The target is an acylphosphatase from Actinomycetota, with this sequence: MSAVVRVHVLVSGHVQGVGYRWFVRGLADAAGLAGSARNLPDGRVEVELEGPADDVRAVVAALEGPRAPGAVTGVTREERPVQGGRGFTTG

The binder is a nanobody of 116 residues, which starts as: QVQLVESGGGLVRTGGSLRLSCAASGSISNIFFAKWYRQAPGLQREWIATIFFDGIARYASSVEGRFTGSRENEETVYLYLNNLEPEDTAVYYCEVWIFKTGESYWGQGTQVTVSS

Folding the sequences together gives this model.
């Protein structure tokens, strides 16, 4: 019964070209979250996740955990307004 | 290959308790989540609990305060059912999602029957 939240996450490290966006999509789909993951020109991955707060928290925790592909060196997060979207996309 | 073993169902009186377990075996080591569902005859399957890899749990309002999920290790998840009522009679299912495979796996279900 968690409140719906939306978070914006920037992931730094060796995270492009290693399957990171597919990993994020897999977690988001499994948790039923809306959002996106896309590669940024500066080498980071930008992730947005929307859904129940506890589910979002769990996915964010996994994004920087030892199961993530590549080598995460930093994660920053910021809350954003809820958008009400469905589905998860990668780009 | 991942194999799920569900157990702990049975017949109990109103007010009784049961402990359900869901154990994954085979080549897995890491569960992202375990979810518990139940399905009473003639009704749709109902989500009742999620236990995440870090131990945080979430519950449906219909069972919150009476049911408690816990995680013993990376391969076993429990669901404690307390203060059971006849309306809790259902087949209980677990779904686990495993980091290594990126897939969900389901048990075959365990019957819980609560008598008046």
């Amino acid at each position: 019964m968690s409140a719906v939240v939306r978070v914006h996450v920037l992931v730094s490290g060796h995270v492009q070209g290693v399957g990171y966006r597919w990993f994020v999509r897999g977690l988001a789909d499994a948790a039923g979250l809306a959002g996106s993951a896309r590669n940024l020109p500066d080498g980071r991955v930008e992730v947005e996740l929307e859904g129940p707060a506890d589910d979002v928290r769990a996915v964010v925790a996994a994004l920087e955990g030892p199961r993530a592909p590549g080598a995460v060196t930093g994660v920053t997060r910021e809350e954003r307004p809820v958008q009400g979207g469905r589905g998860f996309t990668t780009g | 290959q991942v194999q799920l073993v569900e157990s702990g169902g049975g017949l109990v009186r109103t007010g009784g308790s049961l402990r359900l377990s869901c154990a994954a075996s085979g080549s897995i080591s890491n569960i992202f989540f375990a979810k518990w569902y139940r399905q009473a005859p003639g009704l749709q399957r109902e989500w009742i609990a999620t236990i995440f890899f870090d131990g945080i749990a979430r519950y449906a309002s219909s069972v919150e305060g009476r049911f408690t999920g816990s995680r013993e290790n990376e391969e076993t998840v429990y669901l404690y059912l307390n203060n059971l009522e006849p309306e809790d009679t259902a087949v209980y299912y677990c779904e686990v999602w495993i980091f290594k495979t990126g897939e969900s796996y389901w048990g075959q279900g365990t019957q819980v029957t609560v008598s008046s």

The site lies mainly on two helical stretches of the target, one carrying F23, G26, L27, A30 and A31, the other running from D54 to A62. Its middle is nonpolar and rich in alanine, while D54, D55, R57 and the loop residue R67 supply charges around it. All three of the nanobody's binding loops, CDR1 to CDR3, reach this surface. Residues are numbered sequentially along each chain, without an antibody numbering scheme.

Every structure and every effect on binding here is a computer prediction, and none has been measured. Each variant makes one edit to the working design, the best one found up to that point.

## N30D

The binder's N30, in CDR1, rests against the target's R67 and hydrogen-bonds to it. Is N30D predicted to be tolerated without loss of affinity?

Yes, and predicted affinity even improves. D30 keeps the contact and forms a salt bridge with R67. Aspartate is almost the same shape as asparagine, so it probably adds charge attraction without disturbing the fit. N30D enters the working design.

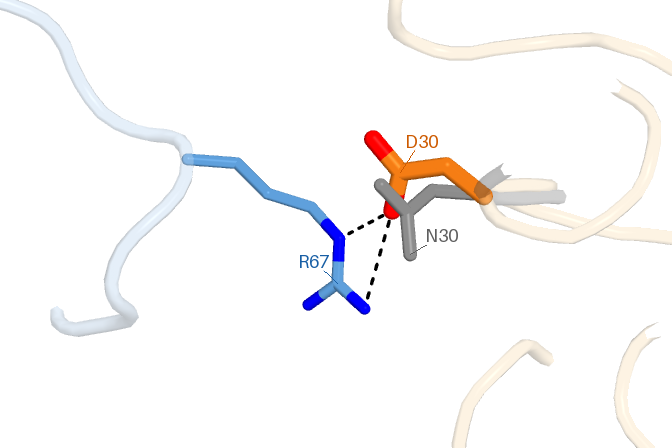
N30D beside the target's R67, with the old side chain in gray, the new one in orange and the target in blue. Throughout, dashed lines are the polar contacts of just the one model drawn; the text follows the consensus of the predictions, so the two can differ.

## F32L

The binder's F32, also in CDR1, lies between the helices, touching the target's L27, A30, A58 and V59. In which direction does F32L shift predicted affinity?

Downward, and steeply. The variant has no reliable modelled placement on the target, so its contacts cannot be read. Leucine is nonpolar too, but may be too small to span both helices. F32 stays.

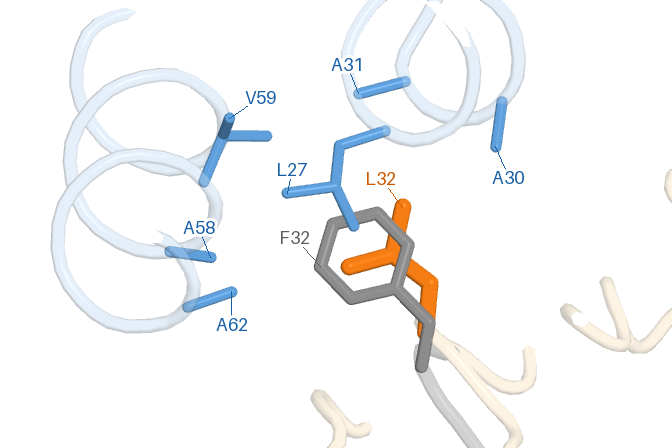
F32L with the target's L27, A30, A31, A58, V59 and A62.

## F32N

F32N puts a small amide in place of the same ring, among the target's L27, A30, A58 and V59. Is this variant expected to bind worse?

Yes, far worse, and the prediction settles on no dependable arrangement. Asparagine would fill less space and bring a polar group among side chains that cannot hydrogen-bond to it. The edit is dropped.

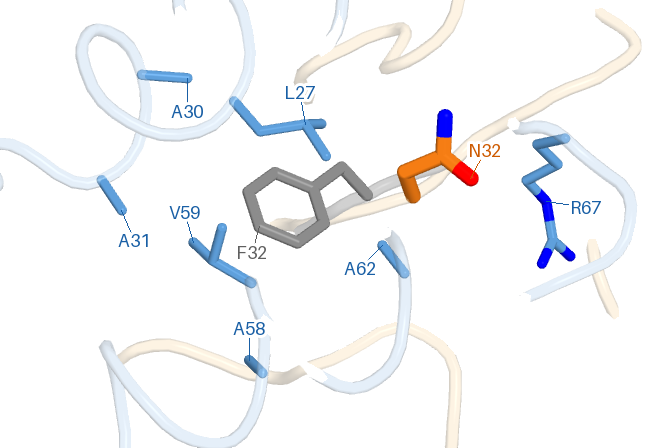
F32N laid onto the earlier design's pose, near the target's L27, A30, A58 and V59.

## F99I

In CDR3, the binder's F99 contacts the target's F23, L27, A62 and R67. Does F99I gain or lose predicted affinity compared with the working design?

Neither; predicted affinity is roughly conserved. I99 still touches F23 and R67, though no longer L27 or A62. A ring is apparently not essential here, but with no clear gain the working design keeps F99.

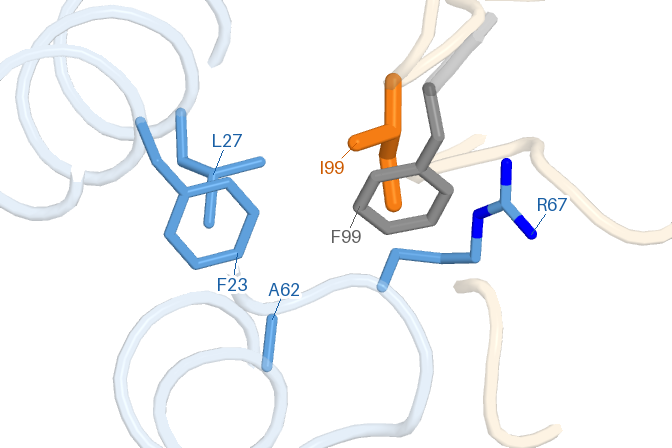
F99I with the target's F23, L27, A62 and R67.

## F99L

F99L tries isoleucine's isomer where the binder's ring meets the target's F23, L27, A62 and R67. Does the model tolerate it without loss of affinity?

No, much of the predicted affinity is lost, and the complex becomes uncertain. Leucine matches isoleucine in size but branches farther from the backbone, so shape may matter. The contacts cannot explain so wide a gap. F99 remains.

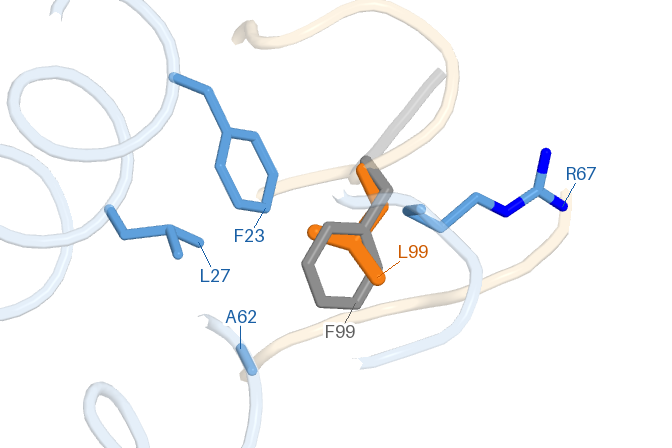
F99L with the target's F23, L27, A62 and R67.

## F99W

F99W enlarges the binder's ring against the target's F23, L27, A62 and R67. Which way does predicted affinity move?

Downward. W99 reaches the same target residues, but the binder's D30 loses its close packing against R67. The larger ring may crowd the corner that these binder residues share. The edit is set aside.

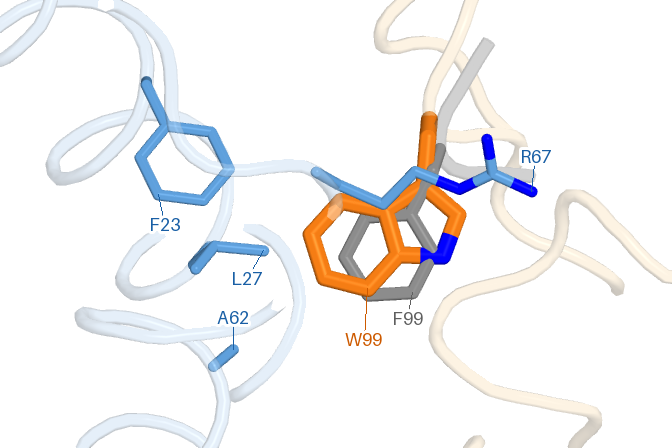
F99W with the target's F23, L27, A62 and R67.

## F53W

The binder's F53, in CDR2, covers the target's A61 and A62. Is the F53W variant predicted to bind worse?

Yes, worse. W53 keeps both alanines and adds a hydrogen bond to the backbone of the target's A58, while the binder's F32 loses touch with A58. The extra bulk may disturb neighboring packing by more than the bond repays. F53 stays.

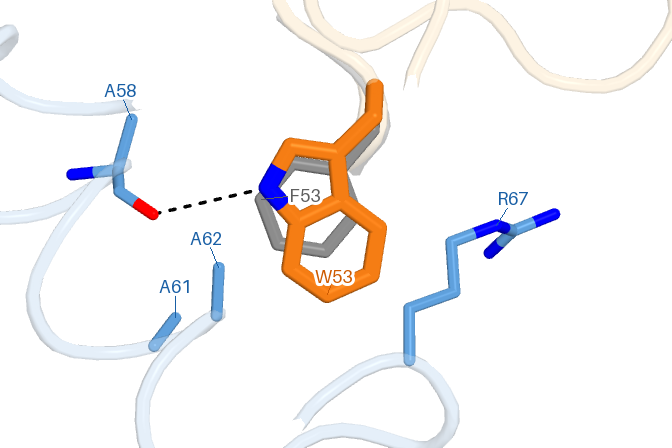
F53W with the target's A58, A61, A62 and R67.

## F53L

F53L puts a smaller, branched side chain where the binder's ring lies over the target's A61 and A62. Does the variant gain or lose predicted affinity?

It loses a great deal, and no trustworthy docking emerges. Alanines make a low surface, which a flat ring probably covers better than leucine can. The edit is not kept.

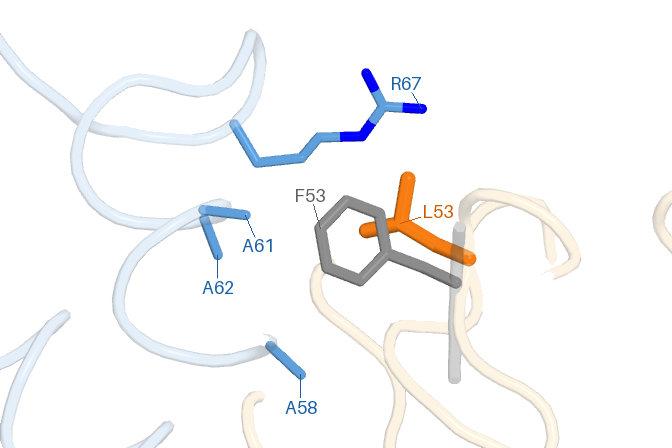
F53L with the target's A58, A61, A62 and R67.

## F32I

F32I offers a different branched side chain in place of the binder's ring, next to the target's L27, A30, A58 and V59. Is it tolerated, as far as predicted affinity goes?

No, predicted affinity falls sharply and the binder's position is left in doubt. Together with leucine and asparagine, this suggests that the spot needs phenylalanine's size or flatness, beyond simple nonpolar character. F32 is retained.

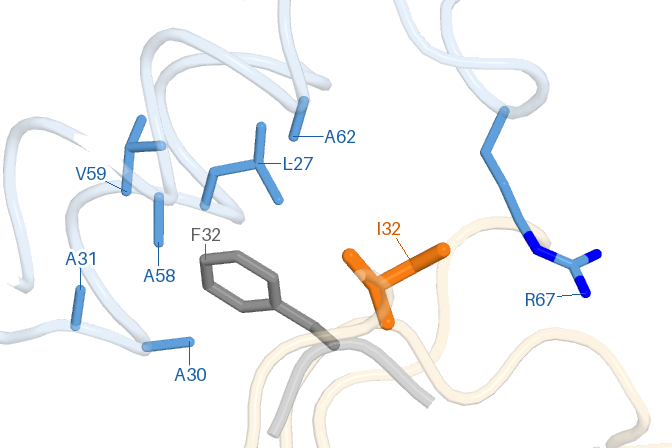
F32I with the target's L27, A30, A58, V59 and nearby residues.

## F52L

The binder's F52, in CDR2, leans on the target's D55 and A58. In which direction is F52L expected to shift affinity?

Far downward, with no convincing model of the complex. Leucine may lack the reach and broad face needed to lie against this end of the helix. The working design is unchanged.

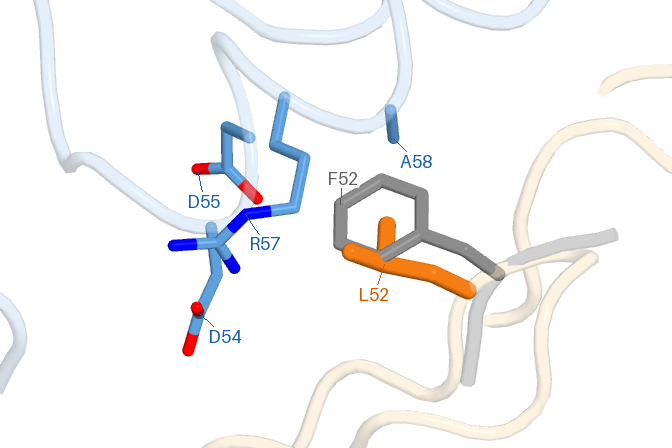
F52L with the target's D54, D55, R57 and A58.

## I56L

The binder's I56, farther along CDR2, touches the target's R57. Is the I56L variant going to bind worse in the prediction?

No, about equally in the model. L56 touches the target's D54 as well as R57. These charged side chains probably form an open rim that accepts either isomer. With nothing clearly gained, I56 stays.

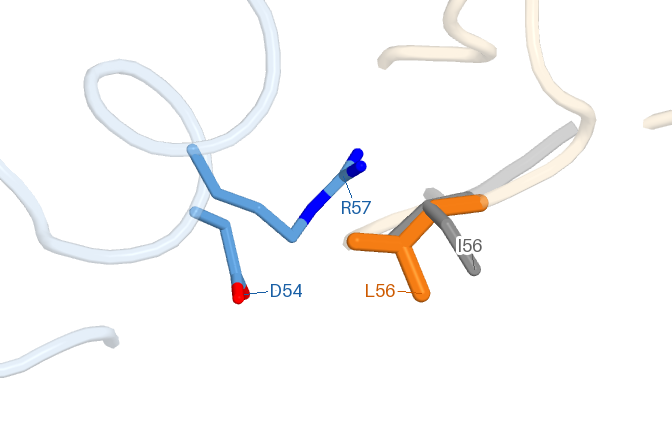
I56L with the target's D54 and R57.

## F53E

F53E replaces the binder's ring over the target's A61 and A62 with an acid. Does this gain or lose predicted affinity?

It loses heavily. E53 forms a salt bridge with the target's R67, and the binder's K35 gains a hydrogen bond to the backbone of the target's A30, but position 53 no longer covers the alanines. The polar contacts seem a poor exchange for that nonpolar cover, and the edit is dropped.

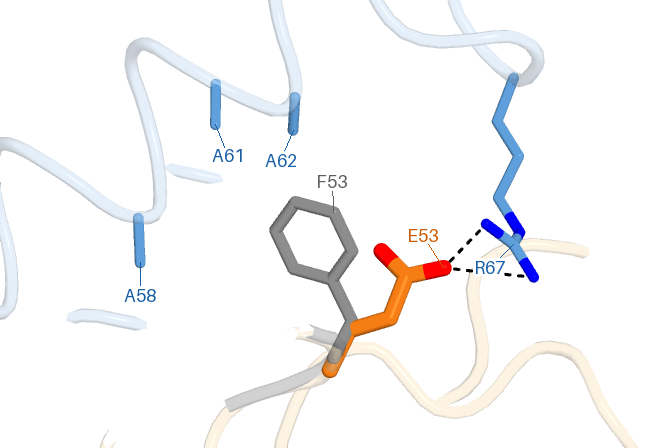
F53E with the target's A58, A61, A62 and R67.

## W97Y

The binder's W97, in CDR3, sits against the target's G26, L27 and A30. Is W97Y tolerated without loss of predicted affinity?

Yes, and predicted affinity rises. Y97 keeps those contacts, and the binder's K35 hydrogen-bonds to the backbone of the target's A30. A slimmer ring may let the binder settle closer to this helix. The same bond appears with F53E, so it is no guarantee of improvement. W97Y joins N30D in the working design.

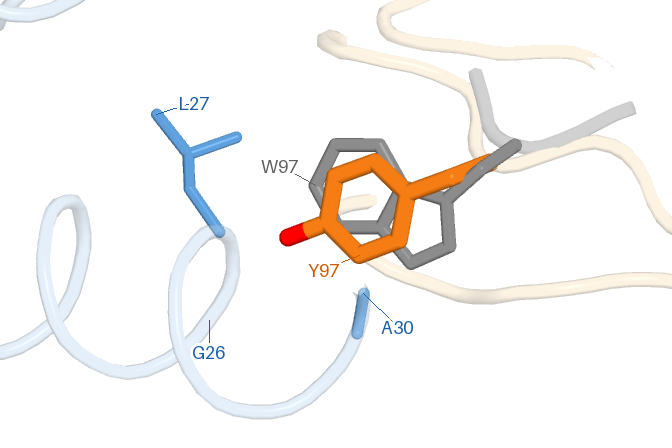
W97Y with the target's G26, L27 and A30.

## F33L

The binder's F33, in CDR1, contacts the target's A30. Which way does F33L shift predicted affinity?

Upward. L33 touches both A30 and A31, so leucine may fit this turn of the helix better. There are apparent costs: the binder's F32 leaves the target's A58, its I56 leaves the target's R57, and its framework residue R71 comes near the like-charged R67. The contacts therefore explain the gain only in part. F33L is carried forward.

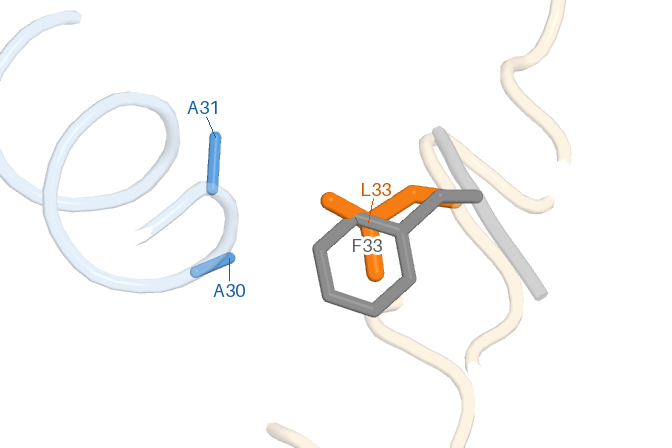
F33L with the target's A30 and A31.

## D54A

The binder's own D54, in CDR2, only grazes the target's A58 and A61. Is the D54A variant expected to bind worse?

No, about equally by prediction. A54 makes no lasting contact with the target. The binder's I56 now meets the target's R57 and A58, and its R71 is no longer close to R67, yet these shifts bring no clear benefit. Position 54 seems to contribute little directly, and the binder keeps its aspartate.

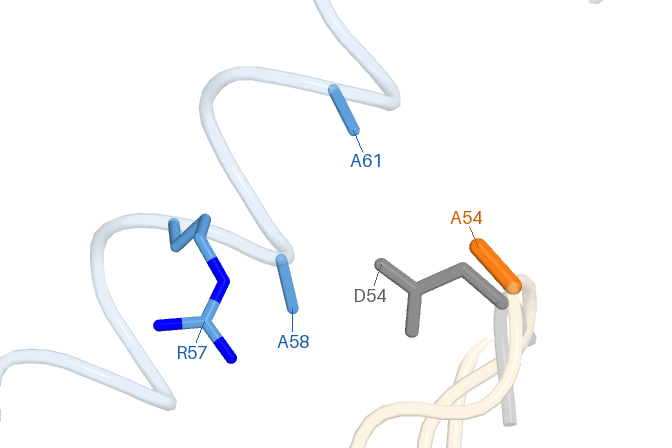
The binder's D54A with the target's R57, A58 and A61.

## F52Y

F52Y adds a hydroxyl to the binder's ring beside the target's D55 and A58. Does it gain or lose predicted affinity compared with the working design?

It gains. Y52 holds both contacts, reaches the target's A31 and hydrogen-bonds to D55, while the binder's I56 rests on the target's R57 and A58. Tyrosine probably succeeds by keeping the ring that leucine lacks and adding a donor next to an acid. F52Y enters the working design.

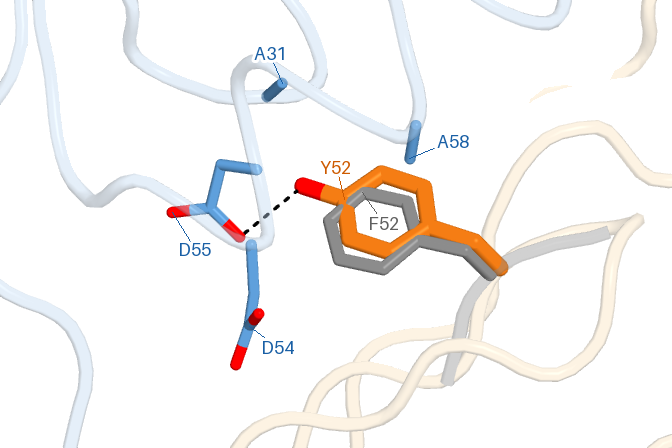
F52Y with the target's A31, D54, D55 and A58.

## F99K

F99K puts a positive charge where the binder's ring touches the target's F23, L27, A62 and R67. Is it predicted to be tolerated without loss of affinity?

No, the predicted loss is large, and the binder cannot be placed with any certainty. Lysine would bring its charge into a mostly nonpolar patch and near R67, both probably unfavorable. F99 stays.

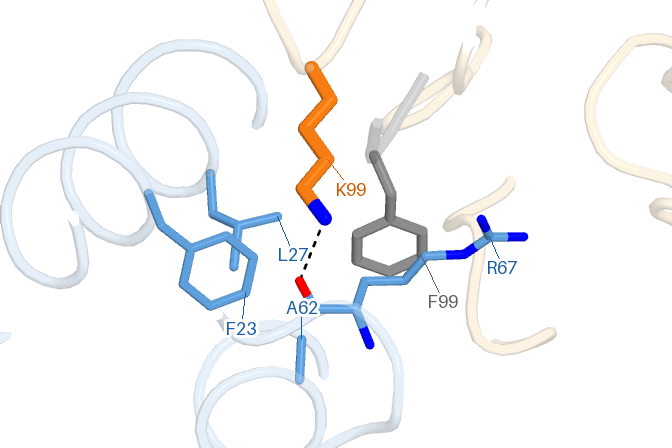
F99K with the target's F23, L27, A62 and R67.

## The resulting design

The best design combines N30D, F33L, F52Y and W97Y. It is predicted to bind far better than the starting nanobody, and its interface is modelled with confidence.

Its sequence is: QVQLVESGGGLVRTGGSLRLSCAASGSISDIFLAKWYRQAPGLQREWIATIYFDGIARYASSVEGRFTGSRENEETVYLYLNNLEPEDTAVYYCEVYIFKTGESYWGQGTQVTVSS

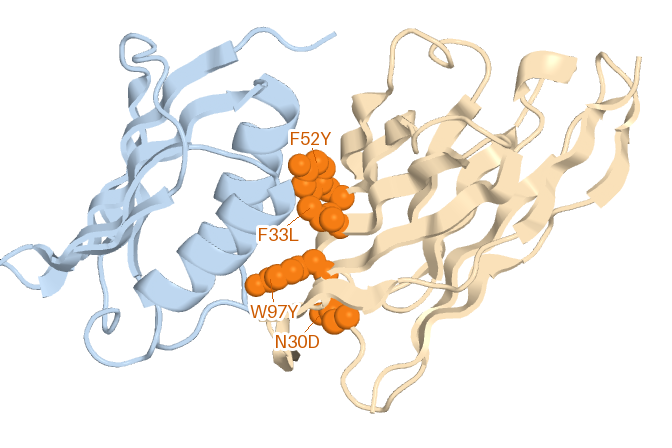
The whole final complex, with the target in pale blue, the binder in pale orange and the side chains that differ from the start as orange spheres.

## What this target wants

The predictions favor flat rings over the nonpolar middle of the site. The binder's F32, which ends up against the target's L27, V59 and A62, and its F53, over A61 and A62, outperform every replacement tried. Binder position 99, by the target's F23 and R67, accepts phenylalanine or isoleucine. Along the target's helix from G26 to A31, somewhat smaller side chains do better: tyrosine at binder position 97 and leucine at 33.

At the edges, the favored polar groups complement the target without giving up packing. The binder's D30 pairs with R67, its Y52 and R58 both engage D55, and its K35 bonds to the backbone of A30. Binder positions 54 and 56 look more forgiving, though each is tested with only one substitution.

The predictions argue against shrinking the binder's rings at 32, 52 or 53, against leucine at 99, and against tryptophan at 53 or 99. They also disfavor polar or charged replacements on the nonpolar patch, such as F32N, F53E and F99K. A new hydrogen bond or salt bridge tends to be favored here when the nonpolar contacts beneath it are preserved.